# Side-chain swaps in a minibinder against a bacterial nucleotidyltransferase substrate binding protein

The target was a bacterial nucleotidyltransferase substrate binding protein of the TIGR01987 family.

Target sequence: MKDLRLILWEIDKHLQRLLYAKEKIESWGELSPDFLKDNEKVETIDSFVLRFSKMQDSMGEKLFPQTLSSLGEEVRNKPFIDILNRLEQLELLDAKEWKKLRELRNLLTHTYPWEEEELIDNLREALKASERLKEIYEKFKEYLAKRGLPER

Starting binder: SEVREQVDRLRAEGYTDAYLIMRLRIFIEYHDPDVTEPSYYSPPITEEDARLAAQMREVLAELE

Predicted structure:
């Protein structure tokens, strides 16, 4: 089981880079496939897509089960849906909302290079959704902090 | 290959090698069983996706 402090540090790094890329992208004005013809813009978009994906992966694979484990609950034999439902019972997230965030991450990572308009449409939605992702993560940090976690 | 044909078209339209490399790497990472195993967060990798990822790996090597 991973150290909760290391898990939070990893996710904090993903979030920092996610927000940096998000702010740069939003400063360019209305999204357009023409951005994909500019190397510096492509690099920024790549960073956003990567961090949007990696943050969710770290939360689902590490933070979610570790949060329950830190409360003394057994997670090793639980399917992911049971972990998600338990976190919803604790009011840490909405399971349907998490599924939608996951679906959007999958759309971003499954888009072929020749589906540039679809990438831009999904990126537009992911920029909006990244604020909810941040809020969910901050709620987990607040919940843990109130319980003195991670231990110093 | 069909991936090469689409990549050639995109280059002719003005999309950069950086864009093409970005999209090919991402697809390969998430759809090639030889590179990554699917996580419970990802859809199952289809035979078509594995075939395209193999073609993408060949094209990516030429661009890099």
């Amino acid at each position: 089981m991973k150290d909760l402090r290391l898990i939070l540090w990893e996710i904090d790094k993903h979030l920092q880079r996610l927000l940096y890329a998000k702010e740069k992208i939003e400063s360019w004005g209305e999204l357009s496939p023409d951005f994909l013809k500019d190397n510096e813009k492509v690099e920024t978009i790549d960073s956003f897509v990567l961090r949007f994906s990696k943050m969710q992966d770290s939360m689902g694979e590490k933070l979610f089960p570790q949060t329950l484990s830190s409360l003394g609950e057994e997670v090793r034999n639980k399917p992911f849906i049971d972990i998600l439902n338990r976190l919803e019972q604790l009011e840490l997230l909405d399971a349907k909302e998490w599924k939608k965030l996951r679906e959007l991450r999958n759309l971003l990572t499954h888009t072929y290079p020749w589906e540039e308009e679809e990438l831009i449409d999904n990126l537009r939605e992911a920029l909006k959704a990244s604020e909810r992702l941040k809020e969910i993560y901050e709620k987990f940090k607040e919940y843990l902090a109130k319980r003195g976690l991670p231990e110093r | 290959s069909e991936v090469r044909e689409q990549v050639d078209r995109l280059r002719a339209e003005g999309y950069t090698d950086a864009y093409l490399i970005m999209r090919l790497r991402i697809f390969i990472e998430y759809h090639d069983p030889d590179v990554t195993e699917p996580s419970y967060y990802s859809p199952p990798i289809t035979e078509e996706d594995a075939r395209l990822a193999a073609q993408m790996r060949e094209v990516l090597a030429e661009l890099e």

All structures and binding effects described here were predicted by computation, and none was measured.

## The binder's second helix and the loop after it

Round 1 tested P43Y, which left predicted binding unchanged. Binder Pro43, in the loop, had only grazed target Asn106, whereas the tyrosine rested against target His110. Elsewhere, new salt bridges came with lost hydrogen bonds, including that from binder Tyr30 to target Ser53. The starting design remained the parent, the best design so far.

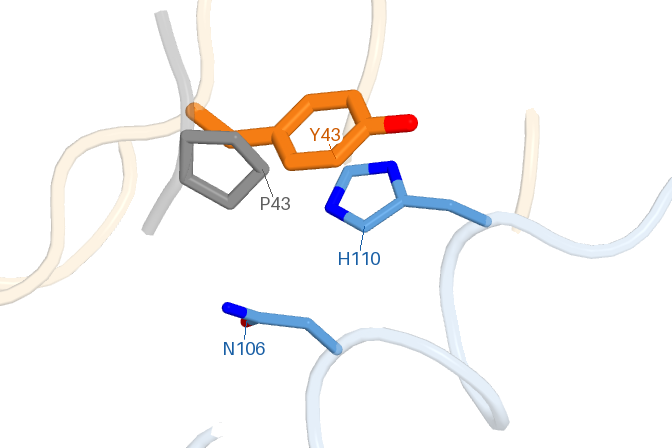
P43Y beside target Asn106 and His110, with the old side chain in gray, the new one in orange and target residues in blue. Each close-up shows one of several predicted models, with close polar atoms joined by dashes; the description keeps to bonds found in a majority of the models.

In round 2, Y19Q sharply reduced predicted binding. Binder Tyr19, in the second helix, had lain against target Leu36, Val42 and Pro113 and hydrogen-bonded to the Pro113 backbone. The glutamine variant could not be placed reliably on the target, perhaps because a flexible amide cannot cover this nonpolar patch as a ring does.

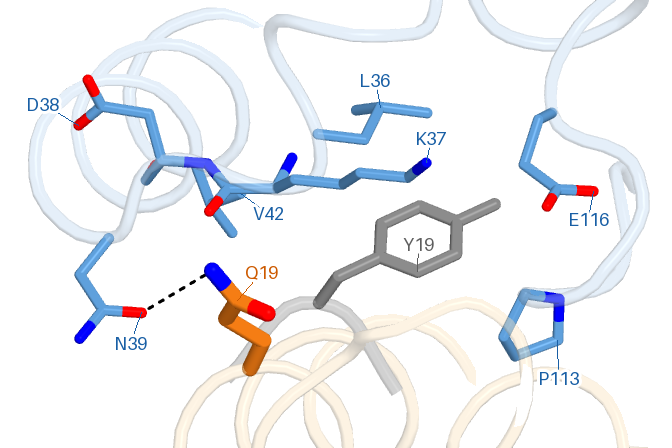
Y19Q with target Leu36, Val42 and Pro113.

E29S, in round 3, made no appreciable difference to predicted binding and was not kept. Binder Glu29 had only brushed target Lys54, and serine formed no lasting contact, suggesting that the acid contributed little.

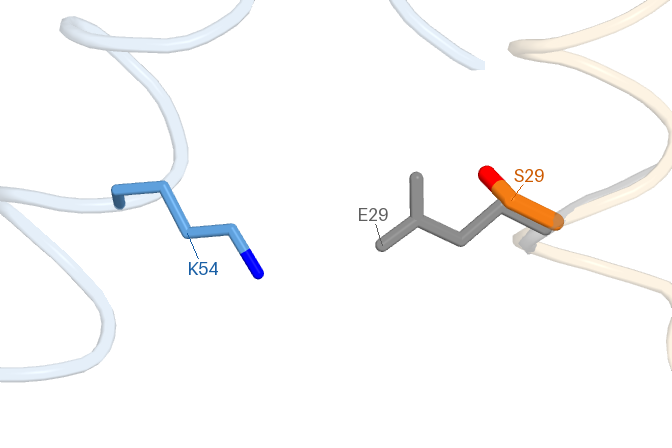
E29S with target Lys54.

The calculation disfavored Y19V in round 4. Again, no dependable model of the complex emerged. Valine is nonpolar but short and lacks a hydroxyl, so hydrophobicity alone appeared insufficient to replace binder Tyr19.

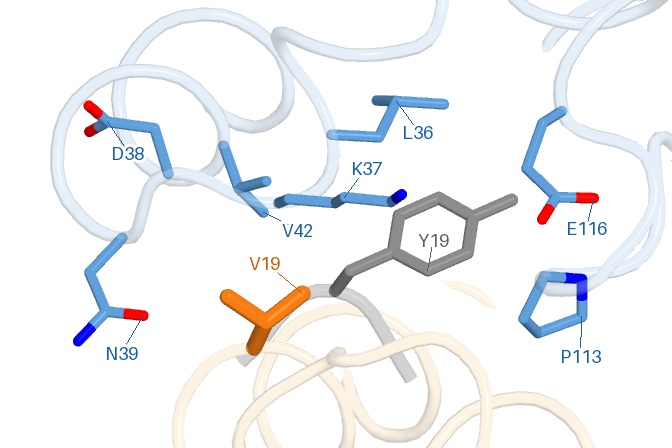
Y19V with target Leu36, Val42 and Pro113.

Round 5 introduced R25K, and predicted binding stayed level. Neither side chain at binder position 25 engaged the target consistently, and the parent kept its arginine.

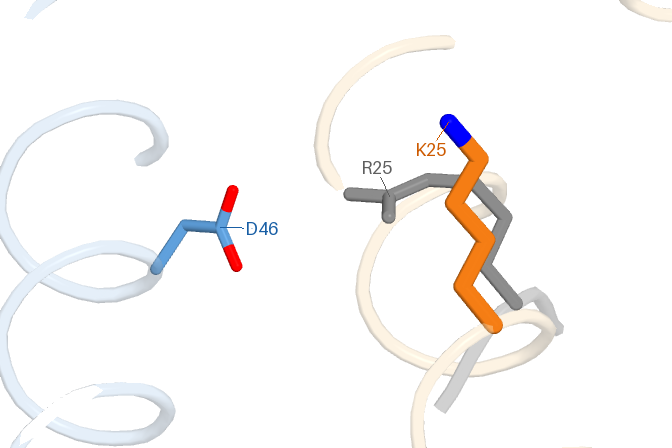
R25K with target Asp46.

## The target surface from Asn39 to Pro113

R23D+S42E reduced predicted binding in round 6. Binder Arg23 had hydrogen-bonded to the backbones of target Leu108 and Thr111 while lying along Pro113 and Leu119. Aspartate, which cannot donate such bonds, merely touched target Tyr112 and Pro113. In the binder's loop, Glu42 replaced a marginal serine contact with a salt bridge to target Arg105, while binder Tyr30 and His31 lost their hydrogen bonds. Removing the arginine was a plausible cause, although neither swap was tested alone.

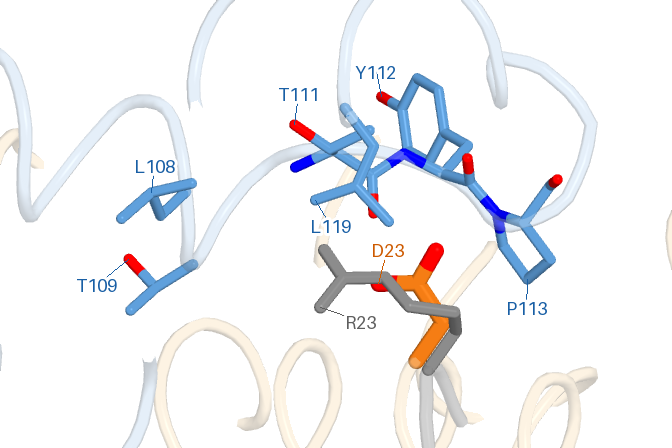
R23D with target Leu108, Thr111, Tyr112, Pro113 and Leu119.

Predicted binding was unchanged by A18D in round 7. Binder Ala18 had sat at the fringe of target Asn39 and Val42, and aspartate added a hydrogen bond to Asn39. The cost of stripping water from the acid may have offset that bond. The swap was dropped.

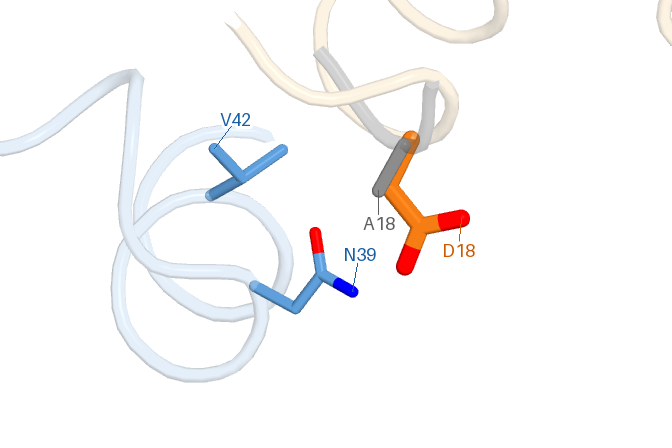
A18D with target Asn39 and Val42.

Round 8 combined S42Y+L52E, a pair disfavored by the calculation. Binder Tyr42 reached further than serine, meeting target Arg105 and hydrogen-bonding to Asp57. In the third helix, binder Glu52 kept the leucine's contact with target Tyr112 and added a hydrogen bond to it. The Tyr30 bond to target Ser53 disappeared, but that had also happened without penalty in round 1, so the contacts offered no clear explanation.

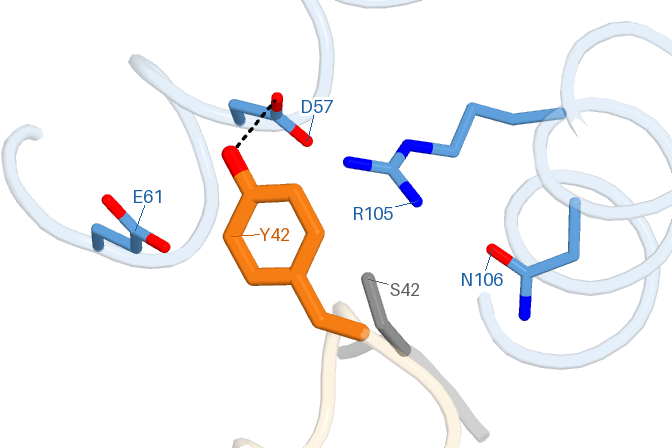
S42Y with target Asp57, Arg105 and Asn106.

Y41R+D49Y lowered predicted binding in round 9. Binder Tyr41 had leaned on target Phe80 and Arg102, with its backbone hydrogen-bonded to Asn106. Arginine lost these contacts and only skimmed target Arg105 and Asn106, possibly repelled by the nearby arginines. Binder position 49 stayed peripheral to target Tyr112 with either side chain, and the two effects were not separated.

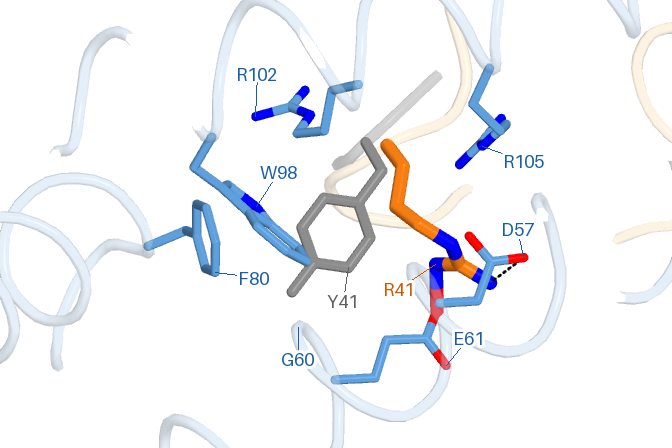
Y41R with target Phe80, Arg102 and Arg105.

In round 10, the calculation strongly disfavored Y19N+E29M. No trustworthy binding arrangement was found, so new contacts could not be assessed. Since binder position 29 had tolerated serine and every replacement of Tyr19 had fared poorly, loss of the tyrosine was the likelier cause.

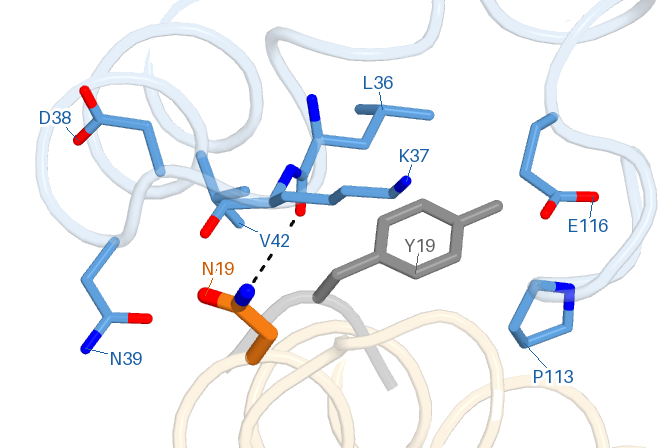
Y19N with target Leu36, Val42 and Pro113.

## Target Trp114, Arg102 and Thr109

Round 11 paired Q6K+Y41E and improved predicted binding. In the binder's first helix, Lys6 lay against target Trp114 as glutamine had. Binder Glu41 gave up the tyrosine's contact with target Phe80 but retained Arg102 and the backbone bond to Asn106. Elsewhere, binder Asp49 met target Tyr112, and His31 lost its bond to target His110. A cation suits an aromatic face and an acid suits an arginine, so either swap could have helped. This design became the parent.

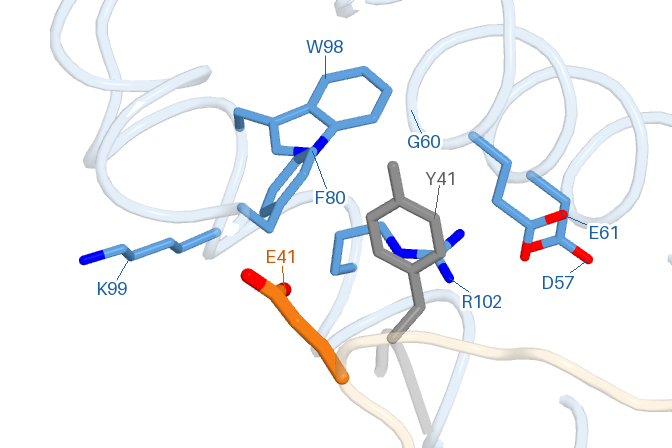
Y41E with target Phe80 and Arg102.

With I26A in round 12, predicted binding fell. Binder Ile26, in the second helix, had fitted against target Thr109, which alanine hardly reached. Loop residues Glu41 and Pro43 of the binder also lost their hold on target Asn106, suggesting that the isoleucine's bulk helped seat neighboring parts of the interface.

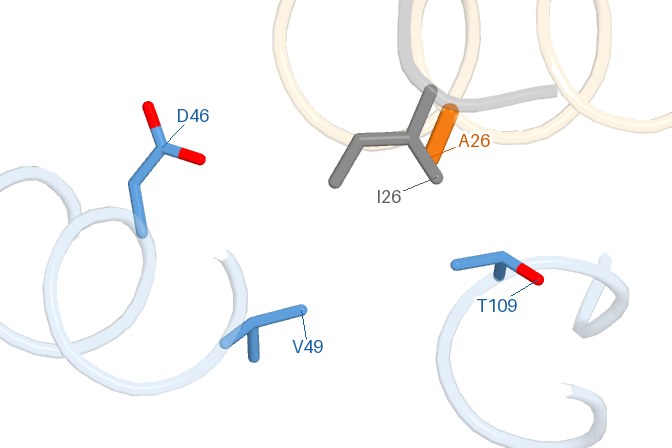
I26A with target Asp46, Val49 and Thr109.

## Target Leu36, Asp46 and their neighbors

K6E+Y15H was disfavored by the calculation in round 13. Binder Glu6 still touched target Trp114, but with the opposite charge. In the loop after the first helix, binder His15 preserved the tyrosine's contacts with target Leu36, Lys37 and Glu116 but lost the hydrogen bond to Glu116. Binder Arg23 also shifted a backbone bond from target Leu108 to Tyr112. Either the charge reversal or the shorter ring could have been responsible.

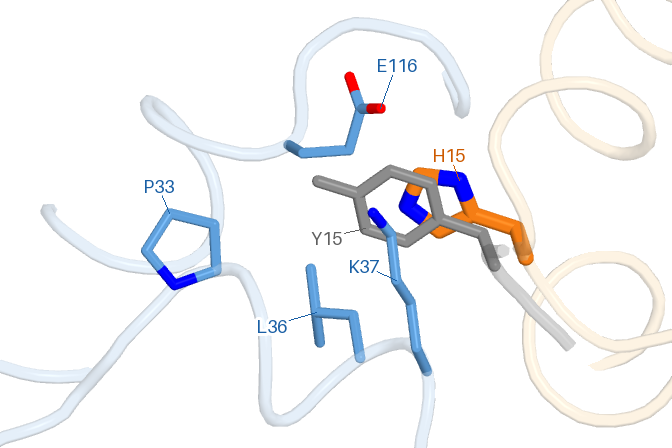
Y15H with target Leu36, Lys37 and Glu116.

Round 14 brought T16V, which improved predicted binding and was carried forward. Binder Thr16 had hydrogen-bonded to target Asn39. Valine, similar in shape but nonpolar, gave up that bond, stayed against target Lys37 and Asn39, and formed a main-chain hydrogen bond with target Leu36. Binder Tyr19 also gained contact with target Leu119. The benefit probably came from a better-seated loop, since valine's side chain cannot itself hydrogen-bond.

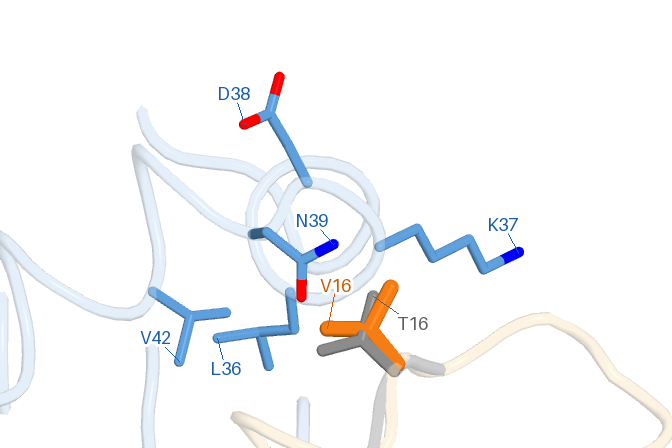
T16V with target Leu36, Lys37 and Asn39.

The calculation favored M22W in round 15, and this variant became the parent. Binder Met22, in the second helix, had contacted target Asp46. Tryptophan spread across target Ile45, Asp46, Val49 and Leu119 and hydrogen-bonded to Asp46. The indole likely suited this site because it could both cover nonpolar side chains and donate a bond to the acid among them.

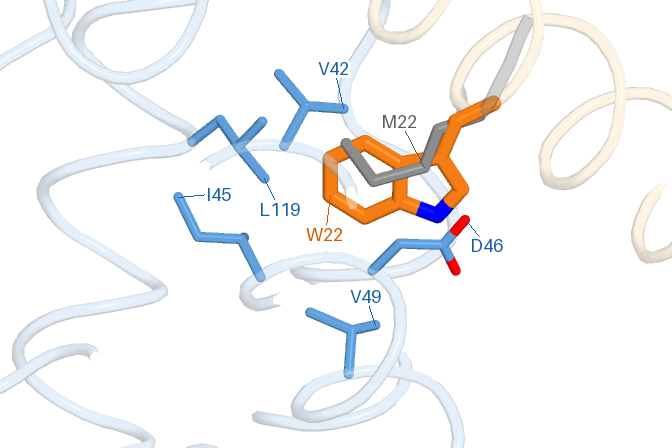
M22W with target Ile45, Asp46, Val49 and Leu119.

## Target Trp114 and His110

In round 16, K6L reduced predicted binding. Binder Leu6 still touched target Trp114, while binder Tyr30 and Pro43 lost contact with target His110. Lysine may have offered a cation–aromatic attraction that leucine could not, although the contacts did not establish this.

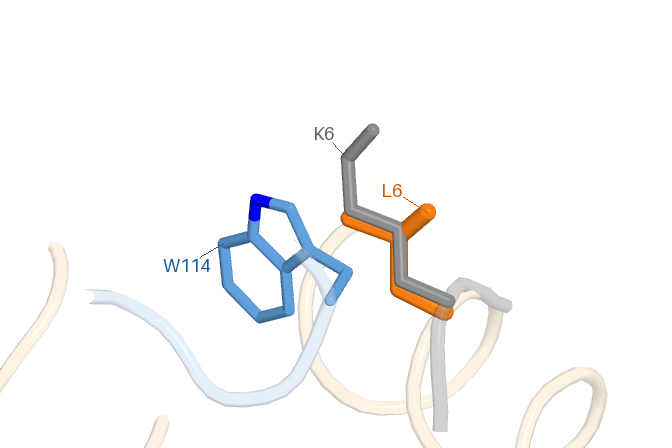
K6L with target Trp114.

Round 17 tested P43Y+I45Y, with essentially no effect on predicted binding. Binder Tyr43 met target His110, as the parent's proline already did, and neither isoleucine nor tyrosine at binder position 45 made a stable contact. The parent was retained.

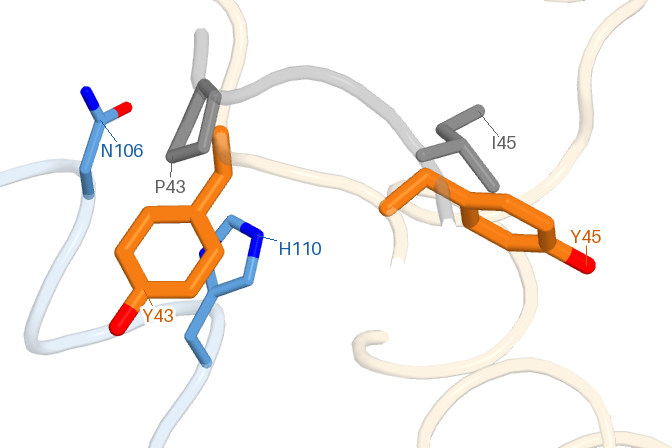
P43Y+I45Y with target Asn106 and His110.

## The whole interface

The best design came from round 15 and carried Q6K+T16V+M22W+Y41E. Its predicted binding was greatly improved over the start, and its interface was modelled with confidence, including a salt bridge from binder Glu41 to target Arg102.

Final binder: SEVREKVDRLRAEGYVDAYLIWRLRIFIEYHDPDVTEPSYESPPITEEDARLAAQMREVLAELE

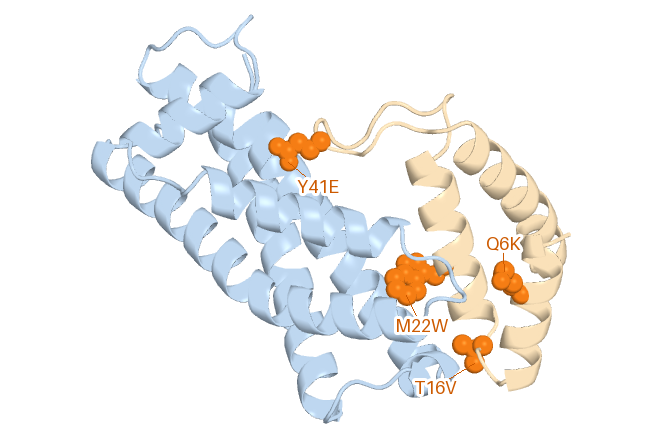
The final complex, with the target in pale blue, the binder in pale orange and the side chains that differ from the start as orange spheres.

The predictions favored large side chains on the binder's second helix: tyrosine at 19 against target Leu36, Val42 and Pro113, tryptophan at 22 beside target Asp46, and isoleucine at 26 against target Thr109. Valine was preferred to threonine at binder position 16, and lysine to leucine at 6, next to target Trp114. Paired swaps gave less direct support for an acid at binder position 41 near target Arg102, arginine at 23 to bond with the target backbone, and tyrosine at 15 to reach target Glu116.

The changes to avoid, by these calculations, were replacing binder Tyr19 with a smaller residue, shrinking Ile26 and, less certainly, placing a positive charge at 41. The swaps tried at binder positions 18, 25, 43 and 45, and serine at 29, made little difference, and an added hydrogen bond or salt bridge did not by itself ensure better predicted binding.